# Side-chain substitutions in an antibody Fv designed against RsfS

Target, ribosomal silencing factor RsfS from Planctomycetota: MLLPFELPVTESTSSPKSVRENARGHDLAIAIARIIEETRGKDIRILDLRSVTEVFDYFVIATGSSRRQMHAVSDEIERVVKAEWGDEKRGIEGYDESRWIVLDYGDVIVQLFDADSRQYWDLEHLWGDAKRVELPQSEESLRSTDS

Starting Fv: VH: QVQLTESGPGLVAPSQSLSITCTVSGFQFRLQPFHWVRQPPGKGLEWLVVINMVGKPIYNSALKSRLSISKDNSKSQVFLKMNSLQTDDTAMYYCARQLPVMYWGQGTTLTVSS VL: DIELTQSPATLSVTPGDSVSLSCRASQSIIDFLHWYQQKSHESPRLLIKYASTLVSGIPSRFSGSGSGTDFTLSINSVETEDFGMYFCQQGVNGRLTFGGGTKLEIK

Predicted starting complex, target first:
């Protein structure tokens, strides 16, 4: 249970300082992914854009099952992020149609797709060679029974 | 109001290069993919390229050796360059933003003539 | 890679007629098909998004239908302002493809 940030990263990462630091953005992206997981979003991915662009640091991408569920996911993200992080969204696109919803938190951008749109848009063609951020295993995801 | 305005040289000689600029206002430029599309006189629309919100381009494969796209978020501008122009590159050139729906600029005419 | 084939190439009609325009995709594009109107010397104007959703501000005489590979744009009671070119469009993987167009002209 050691804190990762105290590990000697330099022995393999003498060049990490070529990208800007954003621990808050990283932690916010993970928190948003947890909210999506708890609201039953699927195929959740976190992309680290810091080496790809100077405009955004993280994308959180997920698939929703219906317009109603995607509204619920989007609304819960907004509620929790405001309550626990003090962040107001800067904008939202696509909420009414719920084919591709974009939530703008500045350096963290949330993108929710319905299943058809997730298939129709090849994410790798749209967002370059961004690195994936691993979602830490949660105790909720470790449960195998008890429902 | 959303506006996309293309500007370019109008007339260019064969073998030279095209540079056109799309200037954008009225929406959040940085959250948008942008496309360039051309239309030769009396003909259909031909897609050239998209640049996504992170700055990665996808080119029409038939033209990609001659095309270059870039953008400047601080100026809200998208730039298209096309090399080795020929007379069949004569067309109206449009920029368009993708989200929430495609919105087109007015277009700028390029004539390639000796 | 996905081809869109529009038919017919030309429709000659009298104002008040009702017409249908066809767009066929070479493989399924689900409902990701959009319809545009283009008049001489103007940029394309979006009419229908996602096969059947009428864009705000477009007259209700326009409608769209279809999914998969076969799509139809319908105009009930054509008005003189409707004459011009009509294109279908899709954009899988960010690559746009346009149909060849249907010219709607006065008879």
């Amino acid at each position: 249970m050691l804190l990762p940030f105290e590990l000697p990263v330099t022995e393999s990462t003498s060049s990490p300082k070529s990208v800007r630091e954003n621990a808050r953005g990283h932690d916010l992206a993970i928190a948003i992914a947890r909210i999506i997981e708890e609201t039953r979003g699927k195929d959740i991915r976190i992309l680290d854009l810091r080496s790809v662009t100077e405009v955004f640091d993280y994308f959180v991408i997920a698939t929703g099952s219906s317009r109603r569920q995607m509204h619920a996911v989007s609304d819960e993200i907004e509620r929790v992020v405001k309550a626990e992080w003090g962040d107001e969204k800067r904008g939202i696109e696509g909420y009414d149609e719920s084919r591709w919803i974009v939530l703008d938190y500045g350096d963290v951008i949330v993108q929710l797709f319905d299943a058809d749109s997730r298939q129709y848009w090849d994410l790798e063609h749209l967002w370059g060679d961004a690195k994936r951020v691993e979602l830490p295993q949660s105790e909720e995801s470790l449960r195998s029974t008890d429902s | 109001q959303v506006q996309l305005t293309e500007s370019g040289p109008g007339l260019v000689a064969p073998s030279q290069s095209l540079s056109i600029t799309c200037t954008v206002s009225g929406f959040q430029f940085r959250l948008q993919p942008f496309h360039w599309v051309r239309q030769p006189p009396g003909k259909g629309l031909e897609w050239l390229v998209v640049i996504n919100m992170v700055g990665k381009p996808i080119y029409n494969s038939a033209l990609k050796s001659r095309l270059s796209i870039s953008k400047d978020n601080s100026k809200s501008q998208v730039f298209l360059k096309m090399n080795s122009l020929q007379t069949d590159d004569t067309a109206m050139y449009y920029c368009a933003r993708q989200l929430p729906v495609m919105y087109w600029g007015q277009g700028t005419t390029l004539t390639v003539s000796s | 890679d996905i081809e869109l084939t529009q038919s017919p190439a030309t429709l000659s009609v009298t104002p008040g007629d009702s017409v249908s325009l066809s767009c066929r995709a070479s493989q399924s594009i689900i409902d990701f098909l959009h319809w545009y109107q283009q008049k001489s010397h103007e940029s394309p104007r979006l009419l229908i998004k996602y096969a059947s959703t009428l864009v705000s501000g477009i007259p209700s005489r326009f409608s769209g239908s279809g999914s998969g590979t076969d799509f139809t744009l319908s105009i009930n009671s054509v008005e003189t302002e409707d004459f011009g070119m009509y294109f279908c469009q899709q954009g899988v993987n960010g690559r746009l493809t346009f149909g060849g167009g249907t010219k709607l002209e006065i008879k």

The site combined a hydrophobic patch around F56, F59 and W127, a strand surface bearing E93, W100, V102 and D104, and a largely helical stretch from D116 to L126. The heavy chain (HC) covered the patch and strands, while the light chain (LC) gathered around Y120 and reached E97 and R99. Binder residues carry an HC or LC prefix, and unprefixed residues belong to the target. Numbering is sequential along each chain and follows no antibody scheme.

All structures and binding effects described here were computed, and none was measured. The starting Fv served as the first working design.

## 1. HC V54L/LC D31W

HC V54, in CDR-H2, lay against T53, F56, F59 and W127, and LC D31, in CDR-L1, formed a salt bridge with R99. The pair of substitutions was predicted to weaken binding and was dropped. Leucine kept the valine's contacts and added L49, while tryptophan rested on R99 and D116. The extra packing may not have repaid the lost salt bridge.

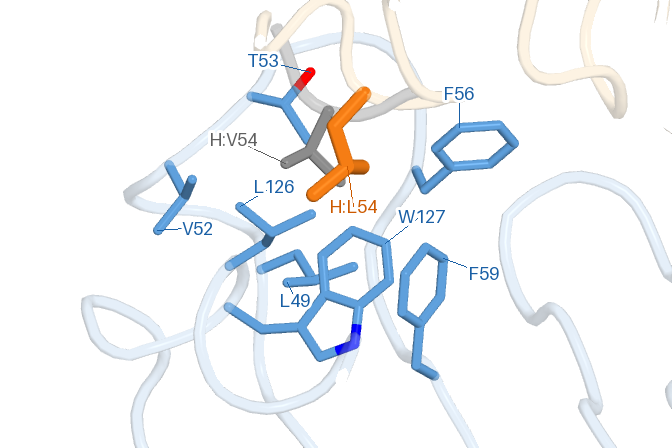
HC V54L near F56, F59 and W127, with the old side chain gray, the new one orange and target residues blue. Dashes in these pictures mark polar contacts in a single prediction; the discussion ignores those that don't recur across predictions.

## 2. HC M53L/HC P100N

HC M53, in CDR-H2, contacted F56 and F59, whereas HC P100, in CDR-H3, only grazed E93. Predicted binding was essentially unchanged, so the working design stood. Leucine reached F56 but not F59, asparagine hydrogen-bonded to the W100 backbone, and HC L99 gained contact with E93. The loss and gains may have cancelled.

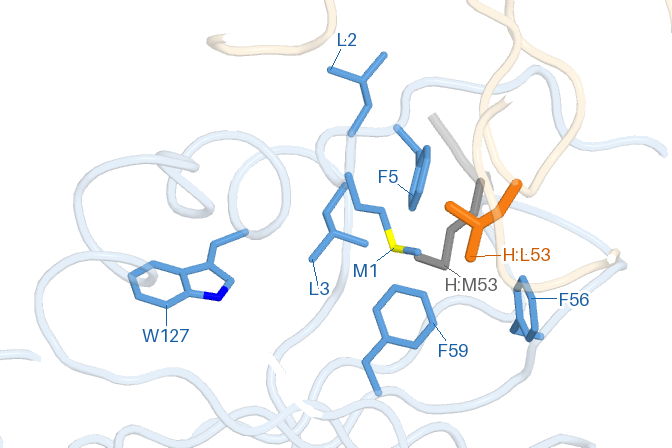
HC M53L with F56, F59 and W127.

## 3. HC I58Y/LC D31R

HC I58, in CDR-H2, had no stable partner, and LC D31 was paired with R99. These substitutions were expected to hurt and were not kept. The binder shifted, with tyrosine meeting L126 and arginine finding no lasting contact. Reversing the charge beside R99 probably replaced attraction with repulsion, although that change was not tested alone.

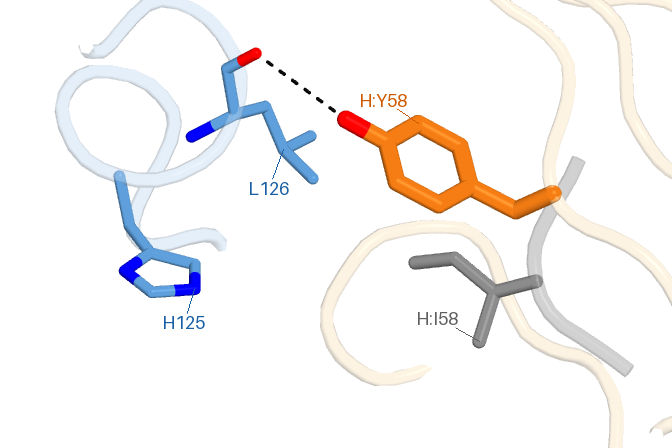
HC I58Y beside H125 and L126.

## 4. HC R30N/LC F32E

HC R30, in CDR-H1, lay on V55 and F56 near the like-charged R90, making a salt bridge with D104 and a hydrogen bond to the G106 backbone. LC F32, in CDR-L1, covered D116, S117 and Y120. Binding was predicted to weaken greatly, and the variant was discarded. It could not be placed reliably on the target, so its contacts were unknown. Trading an aromatic ring for a carboxylate near D116, while removing the D104 salt bridge, plausibly loosened both chains.

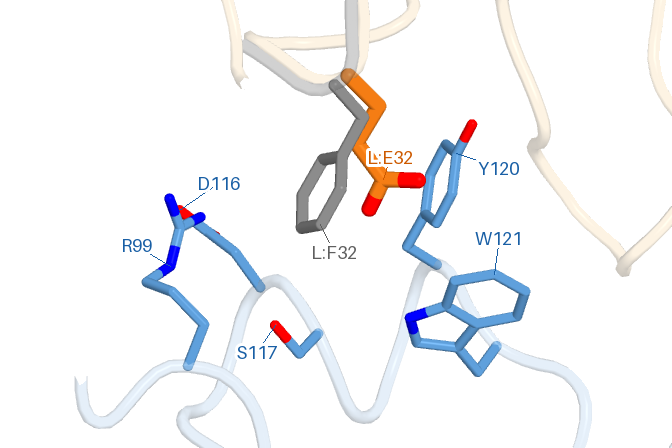
LC F32E, overlaid on the earlier design's pose, with D116, S117 and Y120.

## 5. HC R30H/LC K49A

HC R30 formed its salt bridge with D104, and the framework residue LC K49 formed another with E97. Replacing both had no clear effect on predicted binding, and neither change was adopted. Histidine still touched F56 and hydrogen-bonded to D104, alanine made no steady contact, and HC N52 reached W127. Histidine may have preserved the arginine's main roles, and the E97 bridge appeared dispensable in this combination.

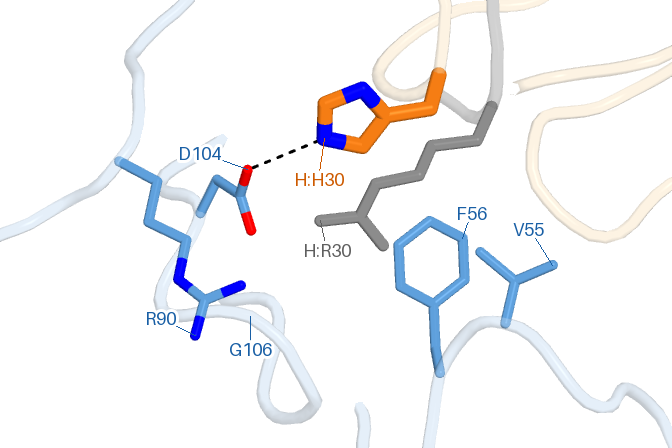
HC R30H among V55, F56, R90, D104 and G106.

## 6. HC M53Y

HC M53 rested against F56 and F59. Tyrosine at this position was expected to hurt, so methionine stayed. The ring contacted only F56, the binder moved, and HC L99 met E93. Leucine had also lost F59 in trial 2 without a net penalty, which suggested that the bulk or polar hydroxyl of tyrosine was the greater problem.

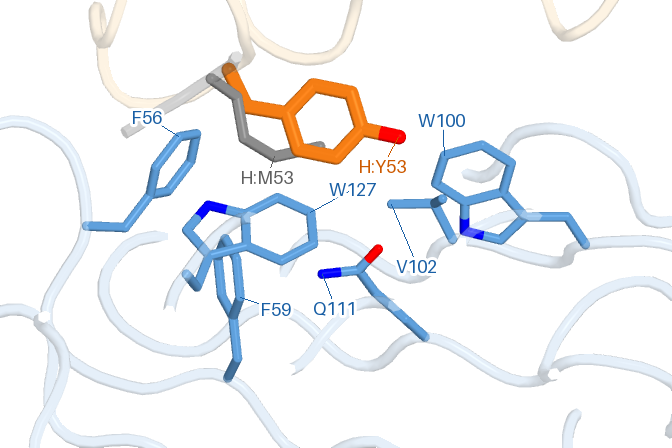
HC M53Y with F56, F59, W100 and V102.

## 7. HC Q28E

HC Q28, in CDR-H1, made only glancing contact with R90 and D104. Glutamate was predicted to strengthen binding and entered the working design. The binder settled into a different position, with the new carboxylate close to the acidic D104. That normally unfavorable pairing did not explain the gain, which may have come from the repositioning.

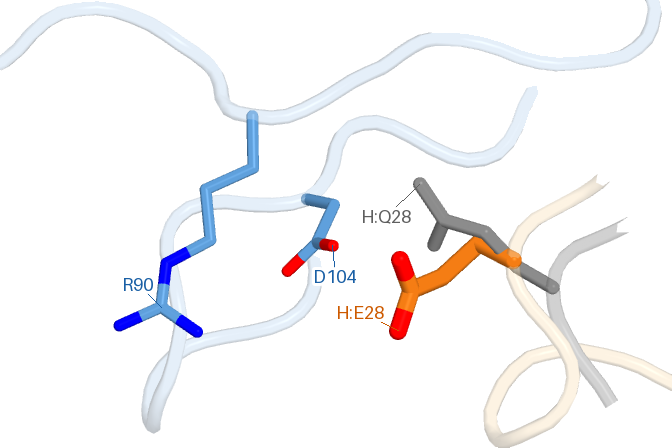
HC Q28E beside R90 and D104.

## 8. HC L31I/LC G94L

HC L31, in CDR-H1, now touched F56, V102 and D104, while LC G94, in CDR-L3, scarcely reached W121. Together the substitutions were expected to help, and both were carried forward. In a shifted pose, isoleucine contacted E93, V102 and D104, and leucine lay against W121 and L126. HC E28 gained G91, although HC R30 left V55 and LC N93 lost its backbone hydrogen bond to Y120. Covering hydrophobic surface that glycine had left open was a plausible benefit, but the two contributions could not be separated.

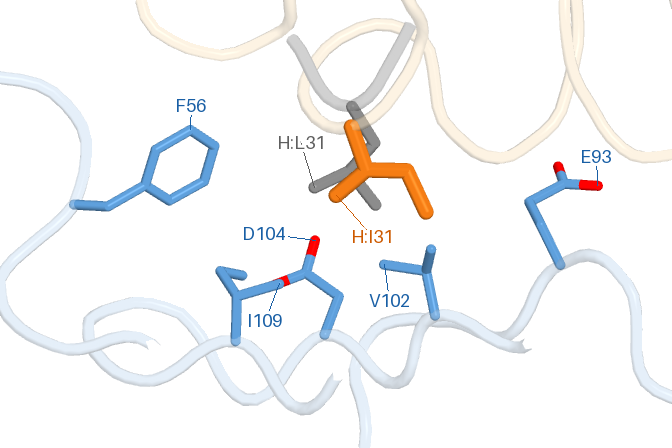
HC L31I with F56, E93, V102 and D104.

## 9. HC K56Q/HC L99M

HC K56, in CDR-H2, had initially paired with D129 but by now only brushed V52 and G128. HC L99, in CDR-H3, contacted E93 and W100. The combination was predicted to strengthen binding and became the working design. Glutamine hydrogen-bonded to W127 and the L126 backbone, and methionine extended the packing to V102. HC Q32 also bonded to E93, and LC N93 regained its backbone bond to Y120. Better polar pairing and a longer, flexible hydrophobic side chain may both have contributed.

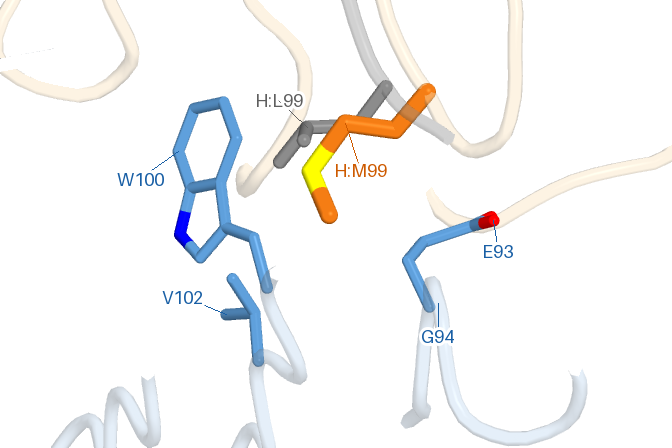
HC L99M with E93, W100 and V102.

## 10. HC Q32H/LC N93D

HC Q32, in CDR-H1, hydrogen-bonded to E93, and LC N93, in CDR-L3, to the backbones of Y120 and W121. Weaker binding was predicted, and the pair was set aside. Histidine touched E93 without a hydrogen bond, aspartate lay against H125 near the acidic D122, and HC I31 lost E93 and V102. Unlike an amide, a carboxylate cannot donate a hydrogen bond to a backbone carbonyl, which may explain part of the loss.

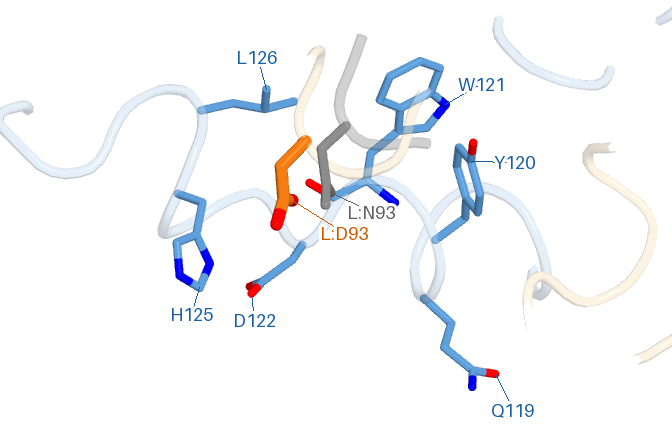
LC N93D with Y120, W121, D122 and H125.

## 11. HC R30Q/HC N52P

HC R30 still engaged F56, D104 and G106, while HC N52, in CDR-H2, sat at the fringe of L126 and W127. The substitutions were expected to hurt and were dropped. Glutamine contacted V55 and F56 but, unlike the earlier histidine, did not bond to D104. Proline met L126, and HC Q56 lost its hydrogen bonds. Either loss of polar contact could have been responsible.

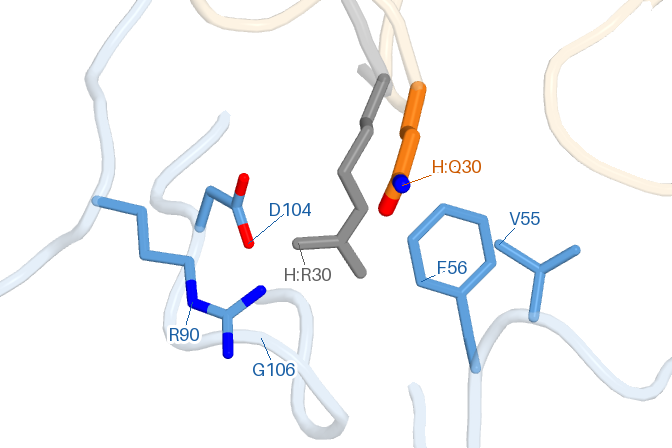
HC R30Q near V55, F56, D104 and G106.

## 12. HC Q56F/HC I58L

HC Q56 hydrogen-bonded to W127 and the L126 backbone, and HC I58 had come to rest on L126. Changing both was predicted to weaken binding, leaving the working design as it was. Phenylalanine lay against V52 and W127, but leucine had no stable contact. LC Q90, LC G91 and LC V92 also lost their hydrogen bonds to Y120. Nonpolar packing apparently did not make up for polar contacts lost on both chains.

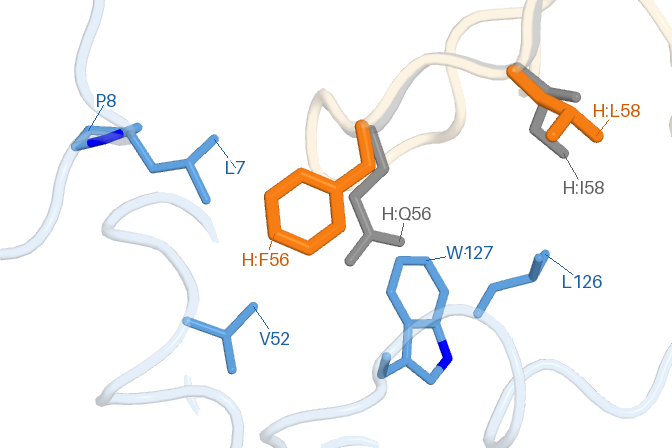
HC Q56F/HC I58L with V52, L126 and W127.

## 13. HC Q98G/HC P100E

Within CDR-H3, HC Q98 leaned on W121, and HC P100 lightly touched E93, G94 and E97. This pair was expected to hurt and was not retained. Glycine made no steady contact, while the glutamate and HC M99 met W121. HC Q56 lost its hydrogen bonds, and HC I58 left L126. Adding a glycine and removing a proline may have made the loop too flexible.

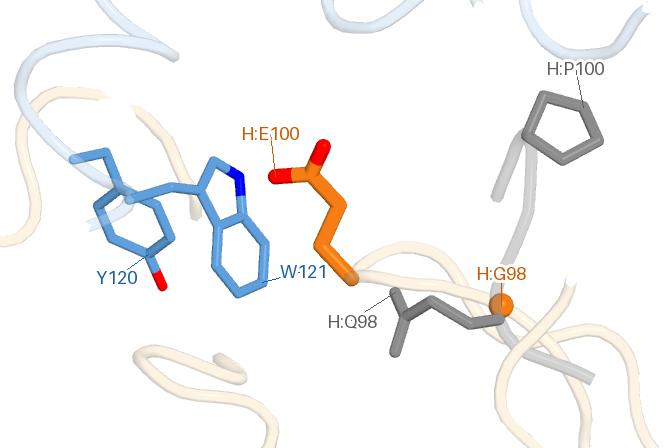
HC Q98G/HC P100E near Y120 and W121, with the old binder overlaid on the new pose.

## 14. HC R97N/HC M99V

HC R97, in CDR-H3, only skimmed E93, whereas HC M99 spanned E93, W100 and V102. The prediction was for weaker binding, so both residues stayed. Asparagine found no stable partner, valine fell short of V102, and HC Q32 and HC Q56 lost their hydrogen bonds. Leucine had also missed V102, consistent with a benefit from methionine's reach, though no trial isolated it.

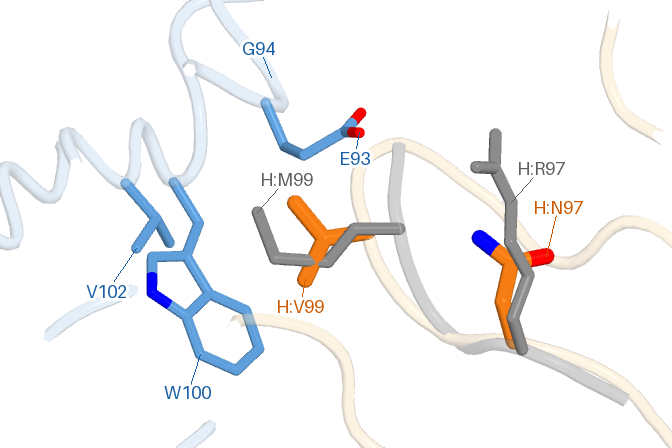
HC R97N/HC M99V with E93, W100 and V102.

## 15. LC V92R

LC V92, in CDR-L3, lay against Y120 and hydrogen-bonded to it through its own backbone. Arginine was predicted to weaken binding and was rejected. It still touched Y120 but bonded instead to the D116 backbone. LC F32 lost Y120, HC Q98 lost W121, and HC Q56 lost its bond to W127. The long side chain probably disturbed packing that the compact valine had allowed.

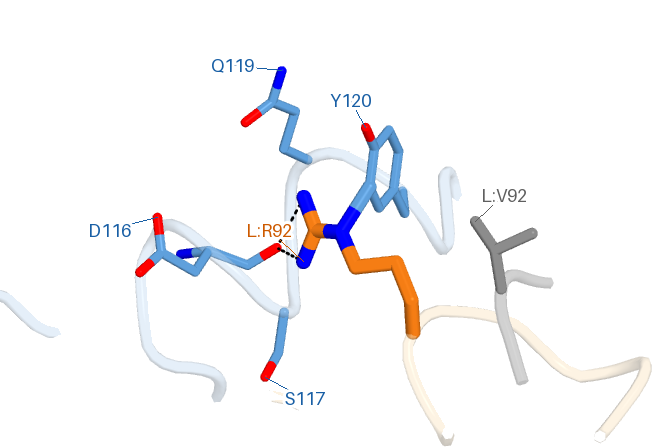
LC V92R beside D116, S117, Q119 and Y120.

## 16. HC I31F/HC G55L

HC I31 contacted E93, V102 and D104, and HC G55, in CDR-H2, had no consistent contact. Enlarging both was expected to hurt, and the working design was kept. Phenylalanine reached F56, F59, V102, I109 and Q111, and leucine met V55. The binder shifted, however, separating HC E28 from G91 and breaking the HC Q32 bond to E93. The added bulk may have gained local packing at the expense of the overall fit.

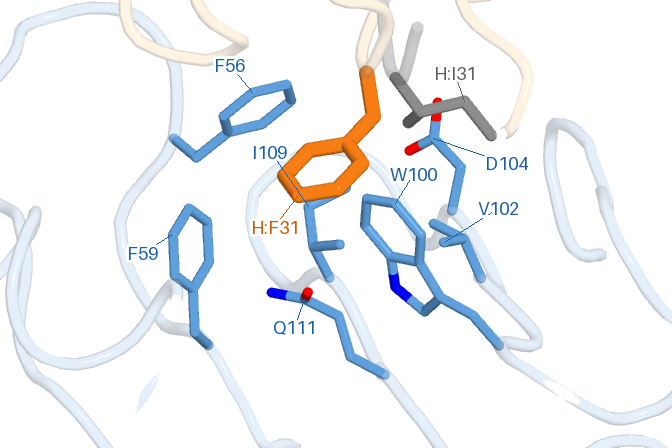
HC I31F among F56, F59, V102, I109 and Q111.

## 17. LC I29P/LC Y50F

LC I29, in CDR-L1, touched Y120, and LC Y50, in CDR-L2, lay against R99. The substitutions were expected neither to help nor to hurt and were not carried forward. Proline largely withdrew from Y120, phenylalanine kept the R99 contact, and LC F32 gained W121. The tyrosine hydroxyl and the isoleucine contact seemed to matter little, unless gains elsewhere masked their loss.

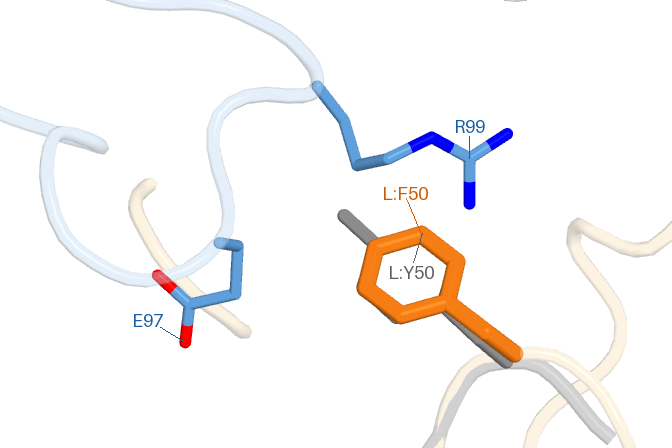
LC Y50F with E97 and R99.

## The final design

The best design was the one reached in trial 9: VH: QVQLTESGPGLVAPSQSLSITCTVSGFEFRIQPFHWVRQPPGKGLEWLVVINMVGQPIYNSALKSRLSISKDNSKSQVFLKMNSLQTDDTAMYYCARQMPVMYWGQGTTLTVSS VL: DIELTQSPATLSVTPGDSVSLSCRASQSIIDFLHWYQQKSHESPRLLIKYASTLVSGIPSRFSGSGSGTDFTLSINSVETEDFGMYFCQQGVNLRLTFGGGTKLEIK

It carried HC Q28E/HC L31I/HC K56Q/HC L99M/LC G94L. It was predicted to bind far more strongly than the starting Fv, and its interface was modelled with confidence.

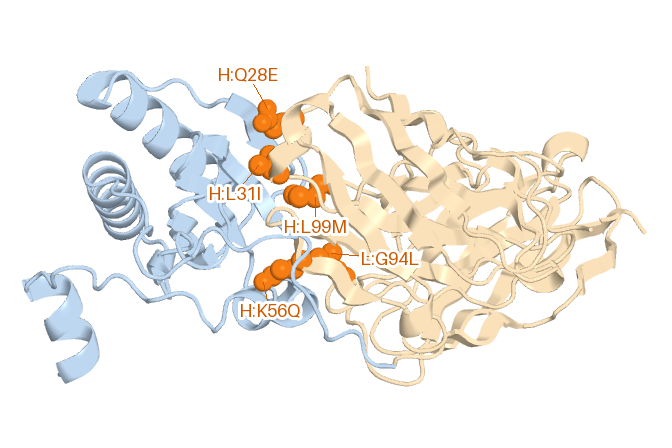
The final complex, with the target pale blue, the binder pale orange and side chains that differ from the start as orange spheres.

## What the target wants from a binder

On the hydrophobic patch and strands, the predictions favored nonpolar, nonaromatic side chains: HC M53 and HC V54 against F56 and F59, HC I31 on V102, and HC M99 across W100 and V102. Polar partners surrounded this core, with HC R30 (or perhaps histidine) engaging D104, HC Q32 bonding to E93, and HC Q56 bonding to L126 and W127. HC E28 was the only favorable substitution tested alone, and its contacts did not explain its effect.

Along the helical stretch, the favored arrangement enclosed Y120 with the aromatic LC F32, the compact LC V92 and hydrogen bonds from LC Q90 through LC N93. The hydrophobic LC L94 covered W121 and L123 in the final model, and the acidic LC D31 paired with nearby R99.

The predictions disfavored tyrosine at HC 53 and arginine at LC 92. With less certainty, because the substitutions came in pairs, they also argued against phenylalanine at HC 31 or HC 56, acids at LC 32 or LC 93, loss of the acid at LC 31, and removal of HC Q98 together with HC P100. Added bulk tended to lower predicted binding when existing hydrogen bonds or salt bridges were lost with it.